Engineer: The target is an HPr-rel-A system PqqD family peptide chaperone from Oxalobacteraceae: MSKPMIWHIISPLSLHMRVWGNEAVAYDALSGNTHLLSLAAAQVLAKIREAPAHAASLAQVLTDLAPGESIDESHAKLEAILAELAGIFLITPAAP

The starting binder is a nanobody, numbered sequentially along its chain: QVQLVESGGGLVQAGGSLRLSCAASGSISSAIFVGWYRQAPGKQRELVAAISSTGRTAYADSVKGRFTLSRDNAKNTVYLQMNSLKPEDTAVYYCNVLSGRQYWGQGTQVTVSS

Here is the predicted structure of the unmutated complex.
Amino acid sequence: MSKPMIWHIISPLSLHMRVWGNEAVAYDALSGNTHLLSLAAAQVLAKIREAPAHAASLAQVLTDLAPGESIDESHAKLEAILAELAGIFLITPAAP
Amino acid sequence: QVQLVESGGGLVQAGGSLRLSCAASGSISSAIFVGWYRQAPGKQRELVAAISSTGRTAYADSVKGRFTLSRDNAKNTVYLQMNSLKPEDTAVYYCNVLSGRQYWGQGTQVTVSS
Repeated sequence: MSKPMIWHIISPLSLHMRVWGNEAVAYDALSGNTHLLSLAAAQVLAKIREAPAHAASLAQVLTDLAPGESIDESHAKLEAILAELAGIFLITPAAP
Repeated sequence: QVQLVESGGGLVQAGGSLRLSCAASGSISSAIFVGWYRQAPGKQRELVAAISSTGRTAYADSVKGRFTLSRDNAKNTVYLQMNSLKPEDTAVYYCNVLSGRQYWGQGTQVTVSS
């Protein structure tokens, strides 16, 4: 059976976040980079930092932020957020 | 399906160099993430070096300045040049591609003798 992907922070001790209003900044000491994140991306990242998480529980974060969106729209937003966060080296799926 | 084949591992003396290769069976130019992890005995698998689809790179602090990741998109191949090797670099090195799903190679052993 295929396993669902479980997302985790690449370097948990290196990740630092600050939140203002509807934006957040993430500093990653591993890369030395600072990233400006939307509220949605920041909430997804914070959920993963609490504990490694499946897409289903992460989709709930987006549903809570925008309860009027369709199920398909919430999943598309989640896929885009996960790709963004992975592409800046903050998260990755767990190794088997 | 993307298959990943690693090569270039082996035994080397401290201070030496090795070049790891990871050949992919399909295009990796648009992958979110292509890179190398390693796992030493009794330790968790850790990121060593990675490159994103936009060309951003990241390196673990322990390898910065010593390891260089590069890729050849025409050959769908990723390389890890490892210089100034230390005994703590001893590990199984795994190629990793993230592209909608995650792909792993079988790993190649690198052993650095003191």

How does it sit?

Analyst: Binder F33, A50, S52, R56 and A58 gather around target F89, a loop residue. Binder I32 rests on the target's helix at A83 and A86, and binder L98 meets target W7 and P93. Binder Q102, R45 and W104 follow the target's tail, P93 to P96. All structures and outcomes here come from computed predictions, not measurements.

Engineer: What does R101→I + Q102→R do in CDR3?

Analyst: It is computed to be unfavorable. Binder R101 has no stable partner, but Q102 lies against target P93 and hydrogen-bonds to its backbone. Losing that glutamine may be the cost, though the variant has no reliable pose and the replacements aren't separated.

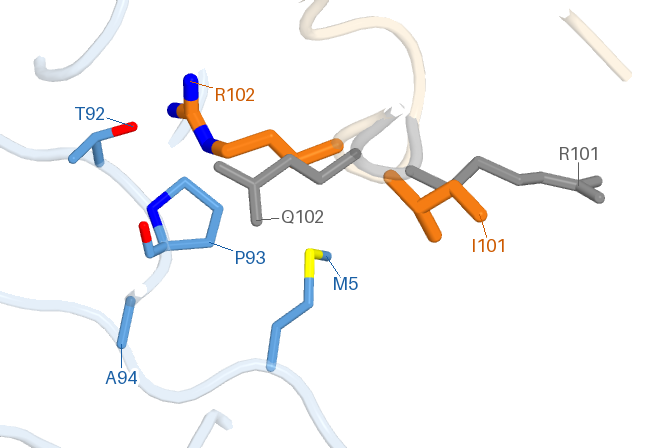
R101→I + Q102→R overlaid on the earlier pose, with old side chains gray, new ones orange, and target M5, P93 and A94 blue. Dashes in these pictures mark polar contacts in a single prediction; a bond that most other predictions lack is treated as absent in the text.

Engineer: And Q102→W alone?

Analyst: The modelled interaction gets weaker. The pose is uncertain, but tryptophan is bulkier and lacks glutamine's amide, so it probably suits the target backbone near P93 less well.

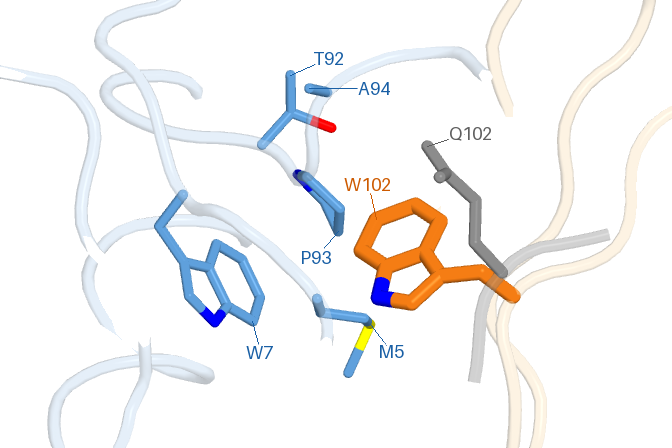
Q102→W overlaid on the earlier pose, near target W7, P93 and A94.

Engineer: What about I51→L in CDR2?

Analyst: It is predicted to be harmless, with no gain, so the working design keeps I51. That residue only grazes target F89, which may explain the indifference, though leucine's placement is uncertain.

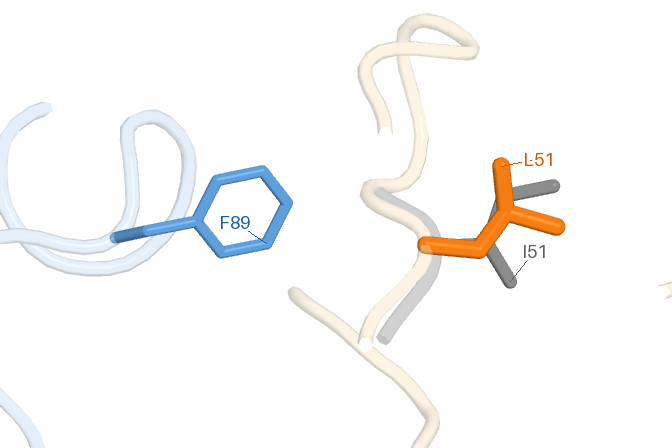
I51→L beside target F89.

Engineer: How does G100→R fare in CDR3?

Analyst: It is predicted to be helpful and joins the working design. Glycine brushes target M5, while arginine also reaches lightly toward target E79, suggesting an attraction between opposite charges. Binder Q102 meanwhile shifts its hydrogen bond along the target backbone from P93 to A94.

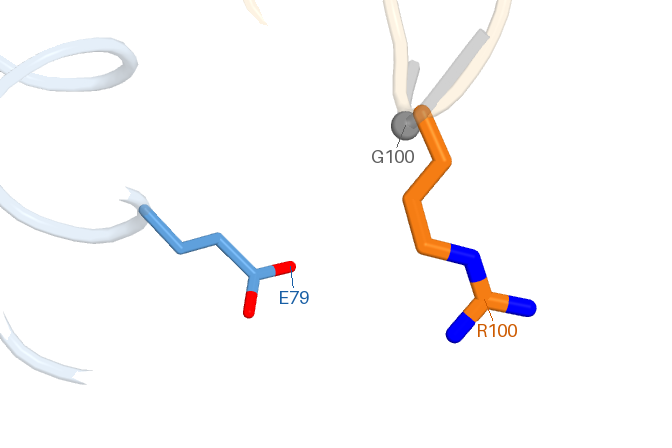
G100→R beside target E79.

Engineer: Suppose R56→A + L98→V + R100→H follows?

Analyst: The modelled interaction gets much weaker, with no dependable pose. All three side chains shorten, so they may fall short of their target partners: F89 for binder 56, W7 and P93 for 98, and M5 and E79 for 100.

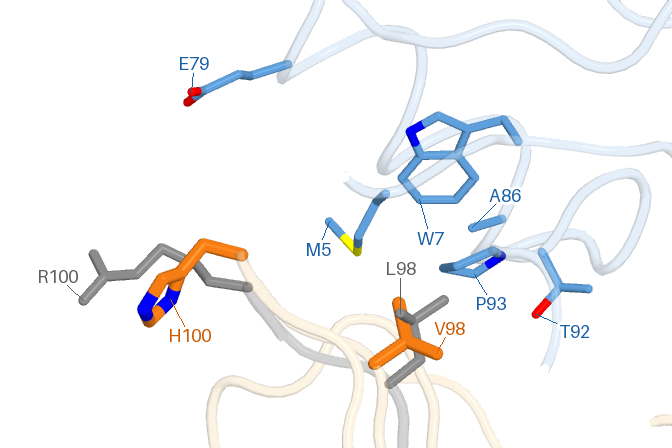
L98→V + R100→H near target W7, E79 and P93.

Engineer: What comes of F33→T + A50→L?

Analyst: The pair is computed to be strongly favorable, and both carry forward. Binder 33, in CDR1, gives up target T92 but keeps F89, which binder 50 in CDR2 also contacts before and after. Shrinking one side chain while enlarging the other may fit that aromatic ring better, though neither earns separate credit. Binder R100 also gains a salt bridge to target E79, and binder R45 reaches target P96.

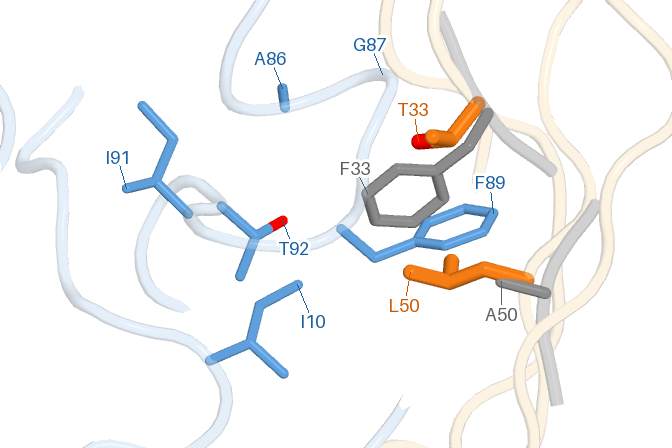
F33→T + A50→L near target I10, F89 and T92.

Engineer: And I32→L + R56→P + R100→A?

Analyst: That is predicted to be very harmful. No trustworthy pose emerges, but alanine cannot keep the salt bridge to target E79, proline may disturb the loop beside target F89, and leucine changes the shape facing target A83 and A86. Any could contribute.

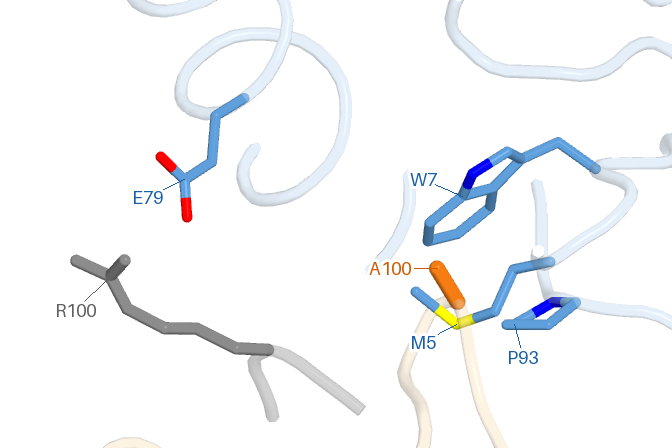
R100→A overlaid on the earlier pose, near target M5 and E79.

Engineer: How about R56→L + L98→W?

Analyst: It is computed to be strongly unfavorable, and the new contacts are uncertain. Tryptophan may be too large where binder L98 meets target W7 and P93, or leucine may poorly replace arginine's long chain against target F89.

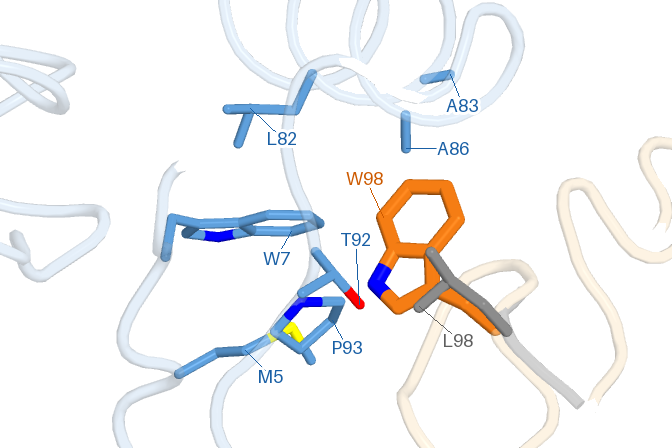
L98→W near target W7, A86 and P93.

Engineer: What does L50→Y do?

Analyst: The modelled interaction weakens sharply. This single replacement shows that binder 50 is sensitive. Leucine sits against target F89, and a rigid ring with a hydroxyl plausibly crowds that spot, although no firm pose confirms it.

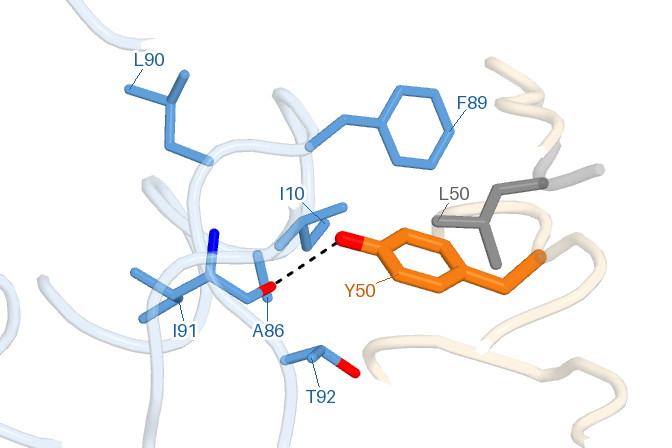
L50→Y near target I10, F89 and T92.

Engineer: And S52→T in CDR2?

Analyst: It is predicted to be very harmful. Serine lies against target F89, and threonine adds just a methyl group, yet the variant cannot be placed reliably. That suggests little room for branching.

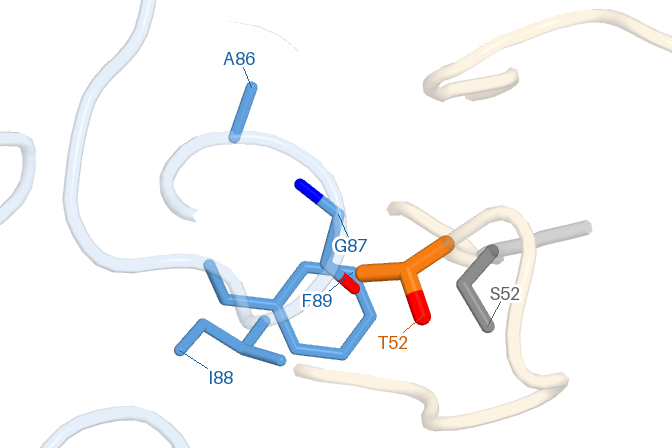
S52→T overlaid on the earlier pose, near target G87 and F89.

Engineer: What happens with T33→E + L50→P + L98→E?

Analyst: The combination is computed to be highly unfavorable, and its pose is unresolved. It puts negative charges where the binder meets nonpolar target F89, W7 and P93, while proline could distort the binder's strand. Their shares can't be separated.

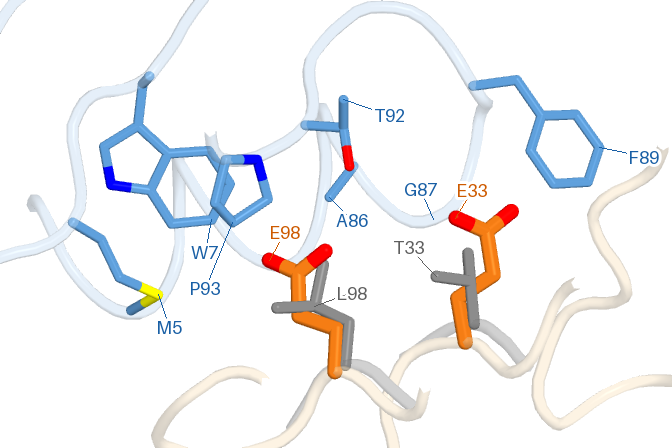
T33→E + L98→E overlaid on the earlier pose, near target W7, F89 and P93.

Engineer: How does T57→P + Y59→E fare?

Analyst: The modelled interaction gets much weaker. Before and after, these CDR2 positions only skim target F89 and L30 respectively, so the contacts don't explain it. An effect on the binder's own conformation is possible.

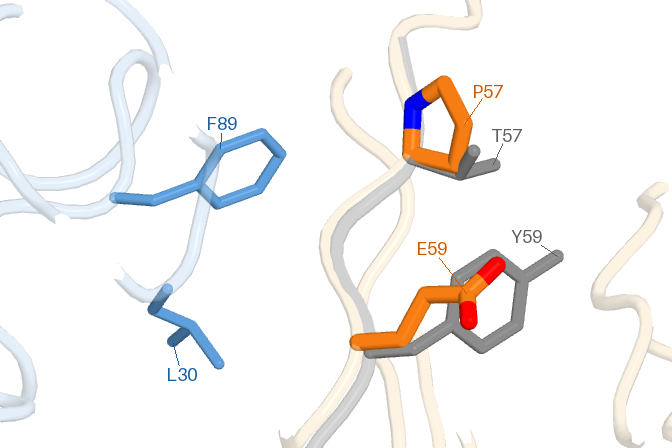
T57→P + Y59→E near target L30 and F89.

Engineer: What about S52→Y?

Analyst: That is computed to be strongly unfavorable. Tyrosine's placement is unclear, but together with the threonine variant it suggests that binder 52 must stay small beside target F89.

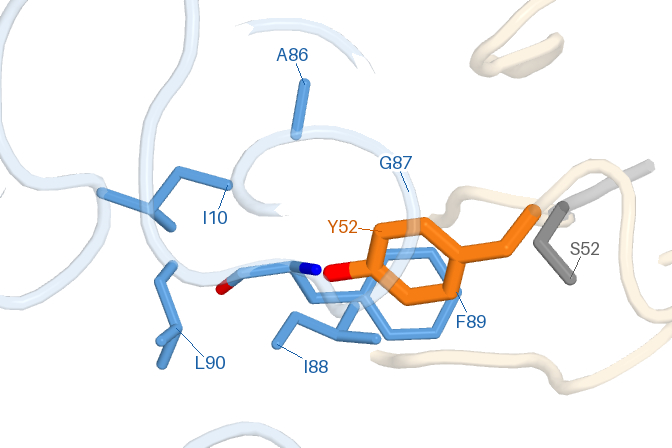
S52→Y overlaid on the earlier pose, near target G87, I88 and F89.

Engineer: And A58→R + L98→Q?

Analyst: The pair is predicted to be very harmful and yields no convincing pose. Binder A58, in CDR2, touches target F89, and binder L98 covers target W7 and P93. Polar glutamine may serve that nonpolar patch badly, but this variant alone can't assign blame.

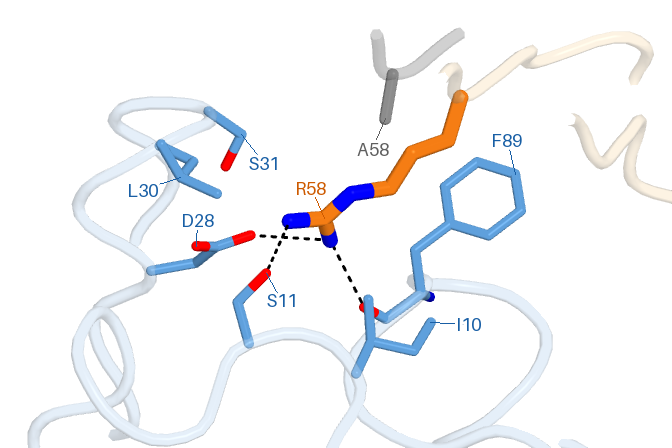
A58→R near target I10, S11 and F89.

Engineer: What comes of I32→F + L50→W + Y59→I?

Analyst: It is computed to be highly unfavorable, and where the new side chains sit is unclear. Large rings may crowd target A83 and A86, where binder I32 rests, and target F89, where binder L50 does. The latter would agree with the tyrosine variant at 50. Binder Y59 only skims target L30, but its replacement could also contribute.

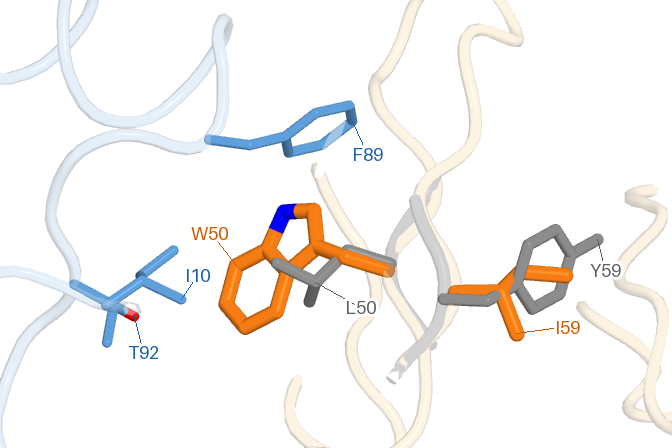
L50→W + Y59→I overlaid on the earlier pose, near target I10, F89 and T92.

Engineer: What does V34→A + S53→R + A58→R do?

Analyst: The modelled interaction gets stronger, and all three enter the working design. Binder 34 and 53 have no persistent target contact before or after. Binder R58 keeps alanine's contact with target F89, adds target I10 and hydrogen-bonds to target S11, as suits a long side chain with a polar tip. It is the likeliest contributor, though not isolated, which points suspicion at L98→Q in the earlier variant containing A58→R.

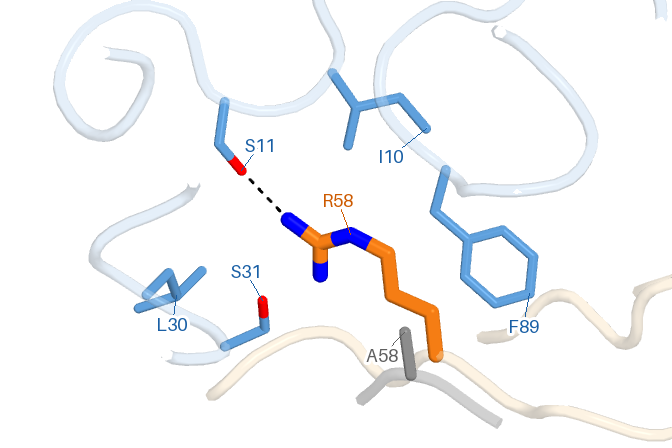
A58→R near target I10, S11 and F89.

Engineer: Which design is best overall?

Analyst: That one, which carries F33→T + V34→A + A50→L + S53→R + A58→R + G100→R. Its modelled interaction is much stronger than the starting design's, and its interface is confidently predicted. Its sequence is: QVQLVESGGGLVQAGGSLRLSCAASGSISSAITAGWYRQAPGKQRELVALISRTGRTRYADSVKGRFTLSRDNAKNTVYLQMNSLKPEDTAVYYCNVLSRRQYWGQGTQVTVSS

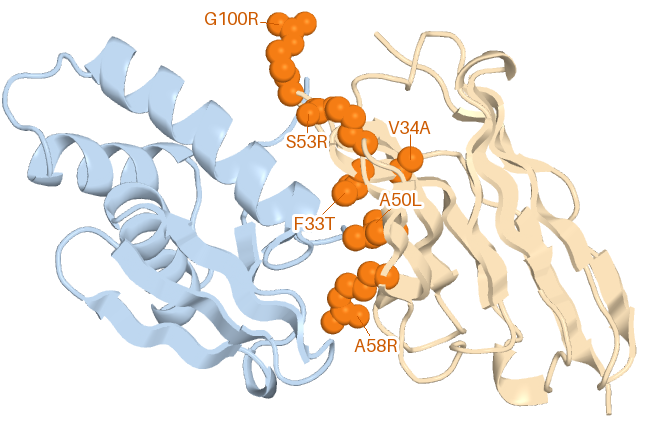
The whole final complex, with the target pale blue, the binder pale orange, and side chains that differ from the start as orange spheres.

Engineer: So what does this target want from a binder?

Analyst: The predictions favor a close fit around target F89: a modest threonine at binder 33 paired with leucine at 50, a small serine at 52, and long arginines at 56 and 58, the latter also reaching target I10 and S11. They favor medium nonpolar side chains at binder 32, against target A83 and A86, and at 98, against target W7 and P93, though those positions, like 33, 56 and 58, change only in combinations.

Along the target's tail they prefer glutamine at binder 102, hydrogen-bonded to the backbone, while binder framework residues Y37, R45 and W104 meet target A95. Arginine is favored over glycine at binder 100, although its salt bridge to target E79 is not among the final design's contacts.

They disfavor aromatic rings at binder 50 and 102, and enlarging 52. With less certainty about the individual causes, they also disfavor prolines in CDR2 and acidic side chains facing the target's nonpolar patches.